# Fitting a helical minibinder to the strand edges of YabP

The site on the sporulation protein YabP, from Eubacteriales, posed a mixed chemical problem. Its strands and loops placed greasy side chains beside charged ones and backbone groups, so a helical binder had to cover nonpolar surface while accommodating polar neighbours.

Target sequence, possibly a single domain: MVVEERKNIGLNNIVQNIVMENRNKLSVSGVKDVISFDDELVIIETELGLLTVKGNNLKINKLSIDTGDVSVEGEISNLGYSDPTKKSQEQGLFSKIFK

Starting 92-residue minibinder: SPPIRLSRETLDILYPLLEAFLGGQRGAKRETERRLREREGEVFSSVEDLAIFVFLAMKTAGVSMAEALAVLRAFRRRLERRGLIPPSAASQ

Backbone model:
Amino acid sequence: MVVEERKNIGLNNIVQNIVMENRNKLSVSGVKDVISFDDELVIIETELGLLTVKGNNLKINKLSIDTGDVSVEGEISNLGYSDPTKKSQEQGLFSKIFK
Amino acid sequence: SPPIRLSRETLDILYPLLEAFLGGQRGAKRETERRLREREGEVFSSVEDLAIFVFLAMKTAGVSMAEALAVLRAFRRRLERRGLIPPSAASQ
Repeated sequence: MVVEERKNIGLNNIVQNIVMENRNKLSVSGVKDVISFDDELVIIETELGLLTVKGNNLKINKLSIDTGDVSVEGEISNLGYSDPTKKSQEQGLFSKIFK
Repeated sequence: SPPIRLSRETLDILYPLLEAFLGGQRGAKRETERRLREREGEVFSSVEDLAIFVFLAMKTAGVSMAEALAVLRAFRRRLERRGLIPPSAASQ
């Protein structure tokens, strides 16, 4: 139901926008951390979950020092959220990337 | 946009900040400093591009987002006070 699905979490205080332009520029707000960043994979911890960006020639090209908002440029092939409780799946992904 | 060089002067501003914020994480501090030195003398297209490089150097070294941003906010203020970039967001 909507109540347990974060309906009232951070009204006007936690606003996340994800804007993708032409699959080559992605702007993300509500960023809590940048977990991984390389030319094929960017993983961003956000207020609403872990955001995975896959592609080629990816790089972070804008960073708001005051808010932590991040922009990624490159050839974006896949964009997806993970449930915050899916830690084991995300650990498996990290193991693949680093090994 | 106004280019900025990762000069010895710029590094002399950054190193004390890395000590202040990362002194308890000596591995991360040293790795950040090493990555910065690798591109010493390089001209970045803007202060924003330089900030992104410094941010990524810290993130690669394992520095948290919060600490990296704190370092960068302090770095911006010191560049402003030394007249190396114009005063800006502090006046909002």

The binder met this site with helices 3 and 4. All structures and outcomes here were computed, and none was measured. Each trial edited the reference, meaning the best design up to that point.

## 1. I52E/L72D

I52E/L72D left the predicted hold on the target far looser. Binder I52, on helix 3, had rested against target I60, N61 and K62, and L72, on helix 4, against target I65. The variant had no reliable pose. Burying acids against nonpolar surface was probably costly, though neither edit was tested alone.

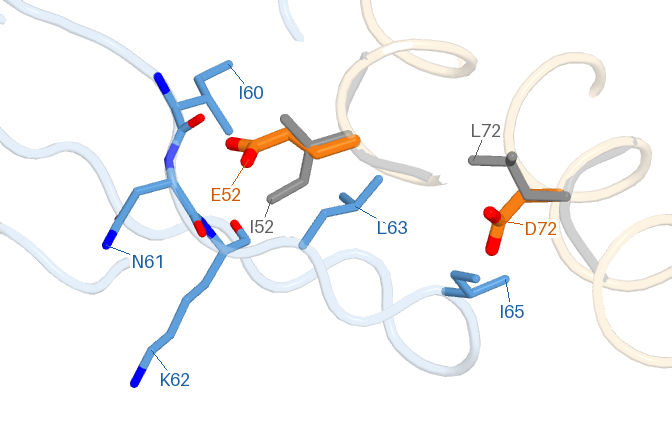
I52E/L72D laid onto the earlier pose near target I60, N61, K62 and I65, with old side chains gray, new ones orange and target residues blue. Each close-up shows one of several predicted models, with close polar atoms joined by dashes; the text goes by what most predictions agree on, which may be fewer bonds.

## 2. L56Q

Against the reference, L56Q lost heavily on predicted affinity. The helix 3 leucine had leaned on target F37, and with glutamine the complex could not be placed with confidence. A polar amide was presumably a poor cover for that ring.

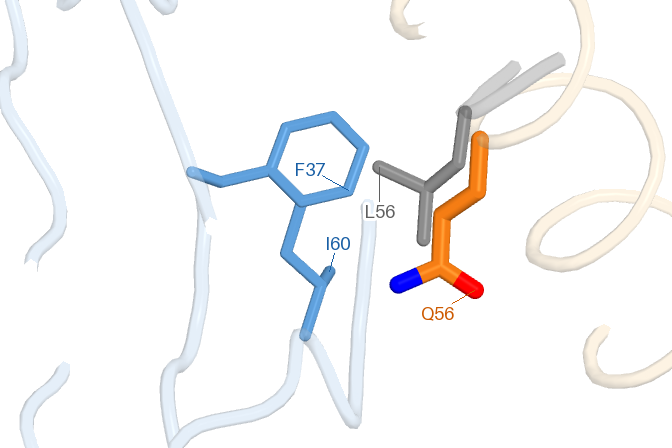
L56Q beside target F37 and I60.

## 3. A51Y

The change was A51Y, and the modelled hold became far tighter. Alanine, on helix 3, had made no steady contact, whereas tyrosine reached target I65, already touched by binder L69, L72 and R73. The ring likely buried more of that isoleucine. This variant became the reference.

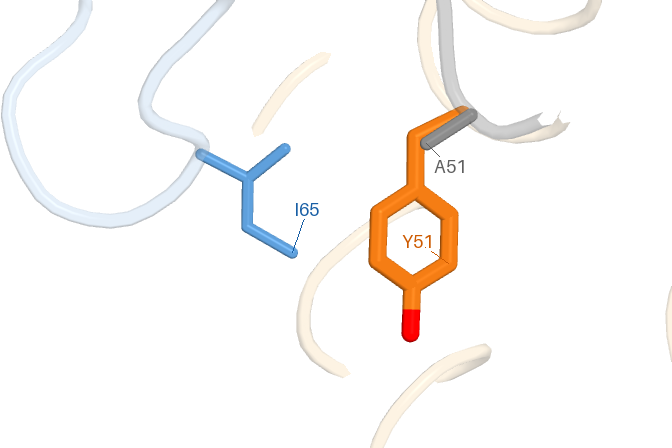
A51Y beside target I65.

## 4. L56I/M65E

L56I/M65E greatly loosened the predicted hold. Binder L56 had covered target F37, and M65, on helix 4, had lain across target V31, K32, D33 and G68. No dependable pose emerged. Glutamate may have been repelled by D33, or branched isoleucine may have fitted badly; the pairing left this unresolved.

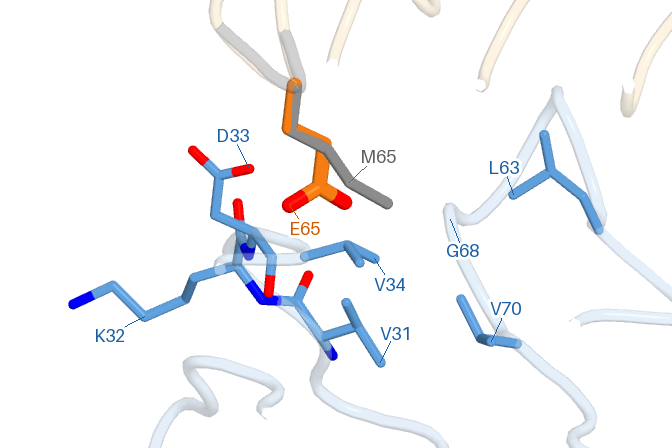
M65E laid onto the earlier pose near target V31, K32, D33 and G68.

## 5. I52F

The I52F variant lost by a wide margin on computed affinity. Isoleucine had fitted against target I60, N61 and K62, but phenylalanine gave no trustworthy pose. Both are hydrophobic, so size or shape was the likely problem.

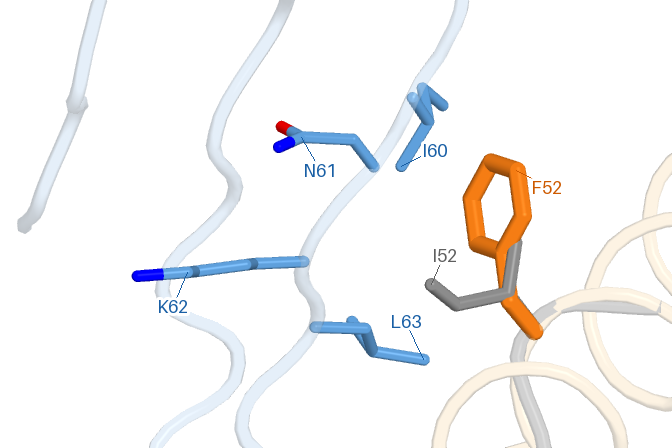
I52F laid onto the earlier pose near target I60, N61, K62 and L63.

## 6. M65F/R81E

With M65F/R81E, the predicted hold was about the same, and the reference stood. Phenylalanine kept methionine's contacts and added target V34, while binder R73 lost its hydrogen bond to the target's D66 backbone. Position 81, on helix 4, made no steady contact either way. Position 65 apparently had room for a ring.

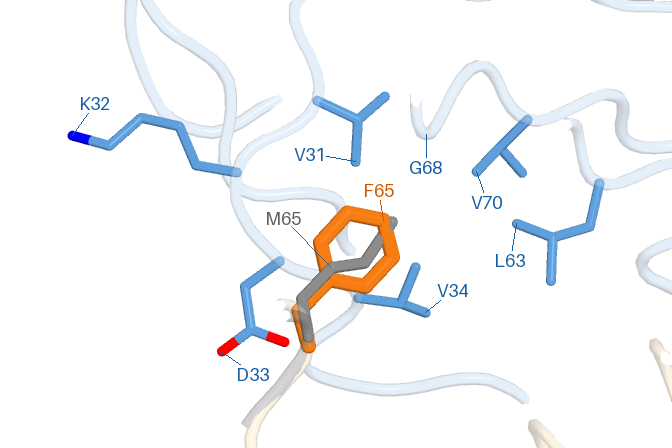
M65F among target V31, K32, D33, V34 and G68.

## 7. I52W/L69M

I52W/L69M left the modelled hold far looser. The edits replaced binder I52, against target I60 to K62, and helix 4's L69, against target L63 and I65. The resulting pose was too uncertain to interpret. Crowding by tryptophan would agree with I52F, although L69M may have contributed.

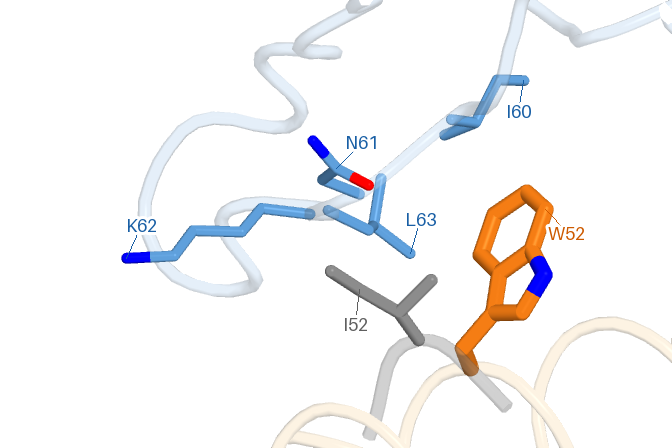
I52W beside target I60, N61, K62 and L63.

## 8. L11E/I52V

L11E/I52V won on predicted affinity and became the reference. Binder position 11, on helix 1, had no steady target contact before or after. Valine kept target N61 and K62 but, in this model, dropped I60. A smaller nonpolar residue may have let helix 3 settle more comfortably, though credit belonged to the pair.

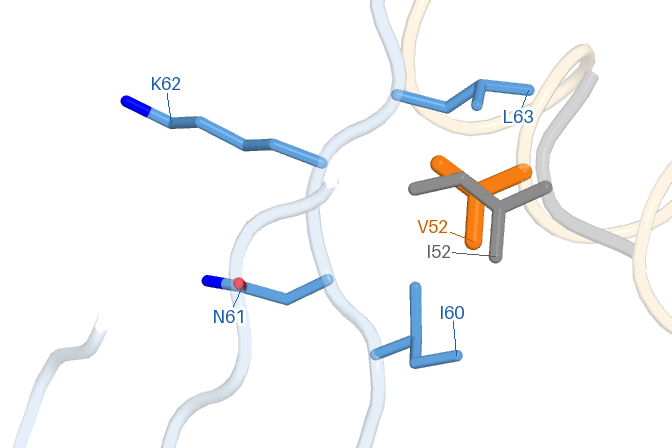
I52V beside target I60, N61, K62 and L63.

## 9. A70P/R78E

The change was A70P/R78E, and the computed hold tightened, so both edits were carried forward. Neither helix 4 position steadily touched the target, before or after. Elsewhere, the backbone of binder M65 gained a hydrogen bond to target D33, and V52 lost touch with target N61. Proline may have adjusted the helix, but the contacts did not reveal which edit mattered.

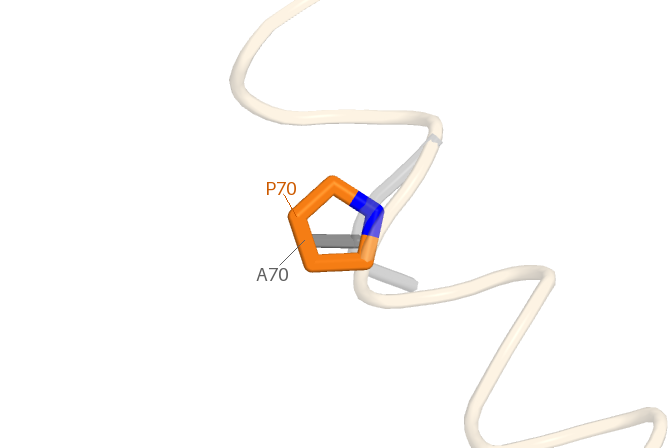
A70P, with no target residue close enough to be drawn.

## 10. F55M

F55M made the predicted hold far looser. The helix 3 phenylalanine had sat on target V34 and L63; methionine met target I35 and I43 in a shifted pose. Binder M65 traded target K32 and G68 for V34, and R73 stopped resting on target I65. The rigid ring probably fixed the binder's position as a flexible chain could not.

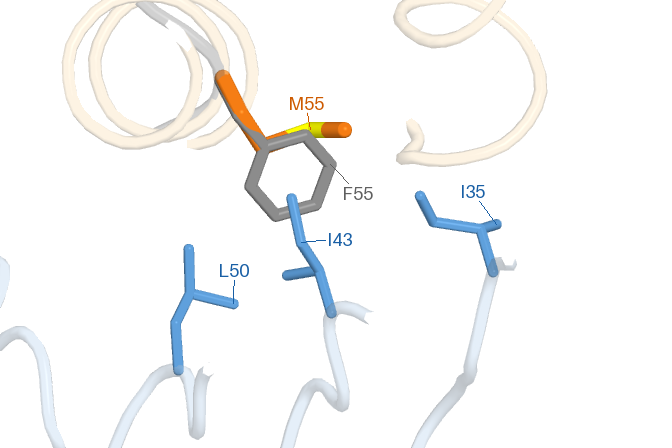
F55M near target I35, I43 and L50, with the old binder laid onto the new pose.

## 11. K59Y

Against the reference, K59Y lost heavily on modelled affinity. The helix 3 lysine had formed a salt bridge with target D33, hydrogen-bonded to the V34 backbone and lain along V34 and F37. Tyrosine kept the nonpolar contacts and bonded to the target's I35 backbone instead, but lost the salt bridge. Binder F55, L56 and M65 also lost contacts, suggesting that lysine helped seat its neighbours.

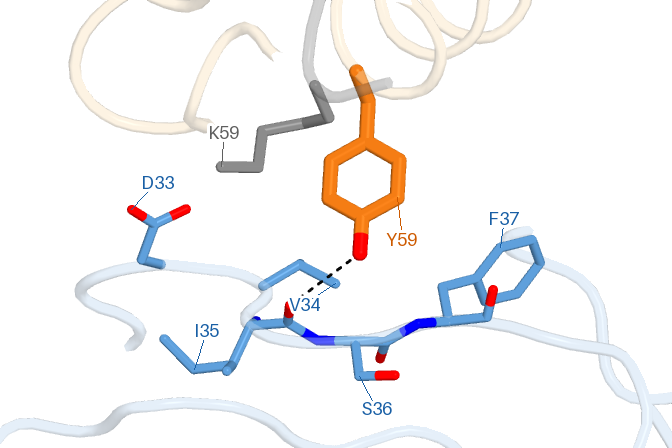
K59Y beside target D33, V34, I35 and F37.

## 12. Y51F

With Y51F, the predicted hold was neither tighter nor looser, and tyrosine stayed. Phenylalanine covered target I65 just as tyrosine had, so the hydroxyl appeared dispensable.

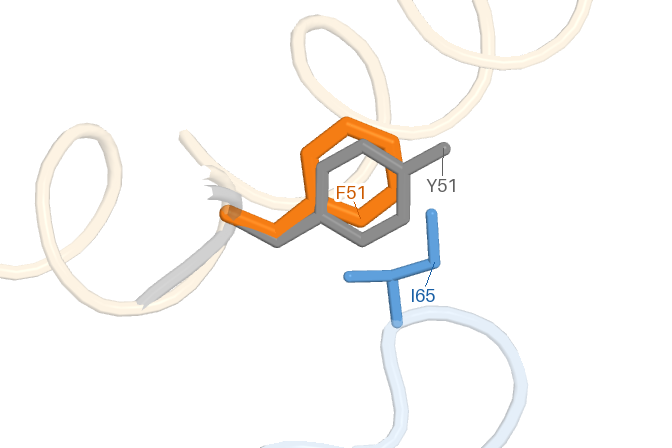
Y51F beside target I65.

## 13. Y51L/L56F

Y51L/L56F left the computed hold far looser. Unlike tyrosine, L51 only grazed target I65. F56 kept target F37 and added I60, but binder V52 lost the contact it had by then recovered with I60. Binder L69 also left target L63, and R73 lost its bond to the D66 backbone. The larger residue at 56 may have displaced its neighbours, but this trial could not separate the edits.

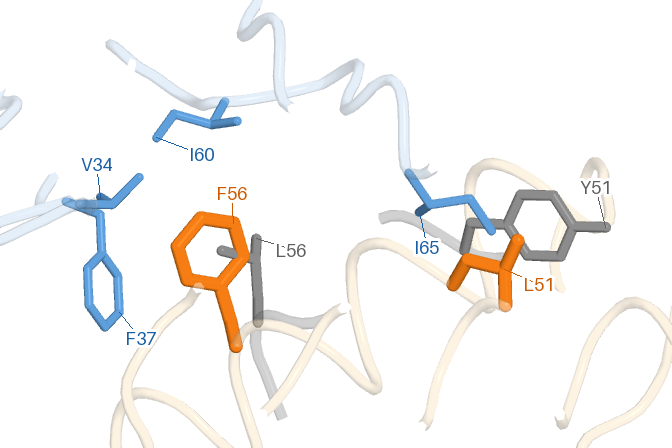
Y51L/L56F near target V34, F37, I60 and I65.

## 14. T60I/S64H

T60I/S64H roughly tied on predicted affinity and was not kept. On helix 3, isoleucine turned threonine's glancing contact with target F37 into a firm one. In the following loop, histidine hydrogen-bonded to target D33, which serine had only brushed. These additions may have counted for little because binder L56 and K59 already engaged those residues.

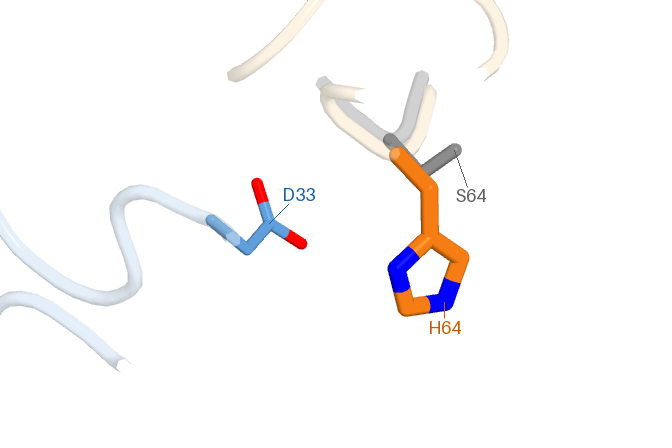
S64H beside target D33.

## 15. R73E

The change was R73E, and the modelled hold loosened. The helix 4 arginine had hydrogen-bonded to the backbone of target I65 and D66. Glutamate still touched I65 but lost those bonds, and binder L69 slipped off I65. A carboxylate cannot donate to backbone carbonyls, and nearby D66 may have repelled it.

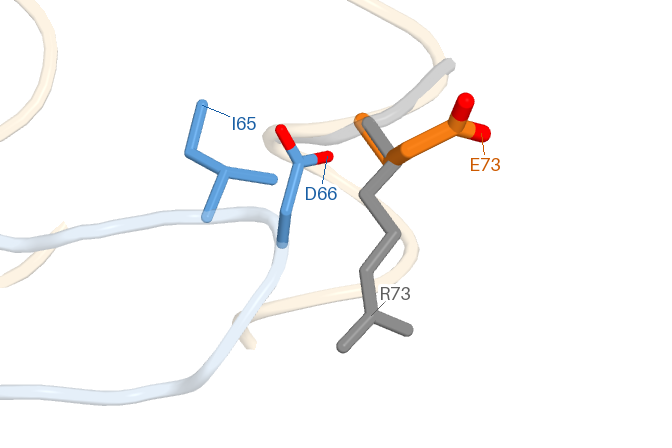
R73E beside target I65 and D66.

## 16. Y51L

Y51L alone left the predicted hold looser. Leucine still touched target I65 but probably covered it less well than either aromatic ring. Binder R73 also lost its bond to the D66 backbone, though that had happened without net cost in trial 6. The steeper drop in trial 13 suggested that L56F had done harm of its own.

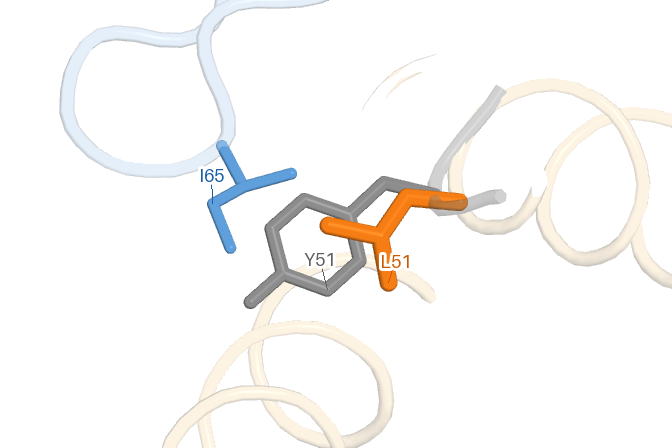
Y51L beside target I65.

## 17. K59R/L69E

K59R/L69E lost heavily on computed affinity. In a different pose, binder R59 paired with target E45 instead of D33, and E69 met target I35, whereas leucine had covered L63 and I65. An acid on that greasy patch was a plausible cause, but arginine was never tested alone.

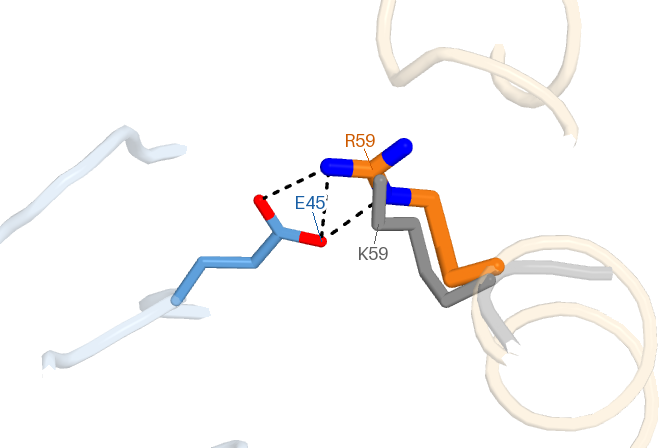
K59R near target E45, with the old binder laid onto the new pose.

## 18. S64R

With S64R, the predicted hold was about unchanged, and serine stayed. Like serine, arginine in this binder loop only skimmed target D33. No salt bridge formed despite the opposite charges.

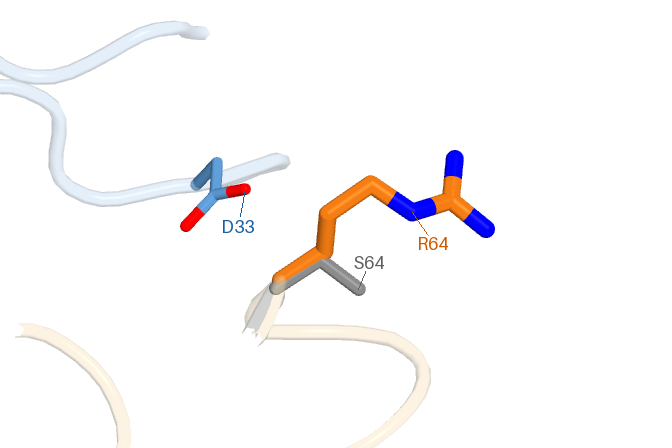
S64R beside target D33.

## The best design and what the site asked for

The best design came from trial 9 and carried L11E/A51Y/I52V/A70P/R78E. Its interface was modelled with confidence, and its predicted binding was far stronger than that of the starting design.

Final sequence: SPPIRLSRETEDILYPLLEAFLGGQRGAKRETERRLREREGEVFSSVEDLYVFVFLAMKTAGVSMAEALPVLRAFRRELERRGLIPPSAASQ

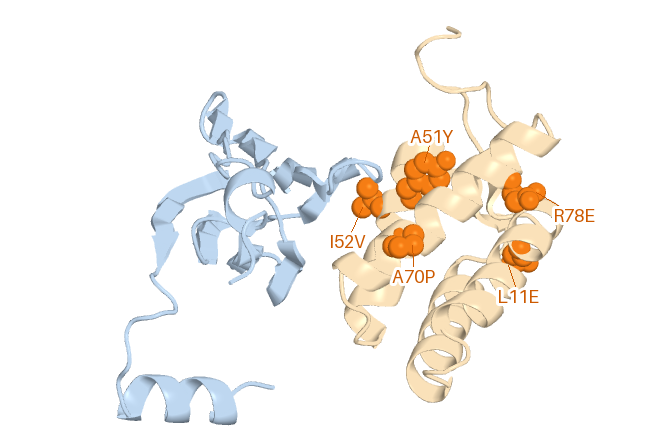
The final complex, with the target pale blue, the binder pale orange and side chains that differ from the start as orange spheres.

The predictions favored a closely fitted nonpolar core. On helix 3, that meant an aromatic ring at 51 over target I65, a compact aliphatic residue at 52 against I60 and K62, phenylalanine at 55 on V34 and L63, and leucine at 56 on F37. On helix 4, methionine or apparently phenylalanine suited 65, while leucines at 69 and 72 helped enclose target I65.

Around this core they favored positive residues: binder K59 for target D33 and the V34 backbone, and R73 for the I65 and D66 backbone. Binder R76 paired with D66 but was never varied.

They disfavored rings at 52, methionine at 55, glutamine at 56, tyrosine at 59 and glutamate at 73. Acids at 52, 65, 69 and 72 also looked worth avoiding, although each was tried only in combination. Extra contacts from 60 and 64 brought no predicted gain.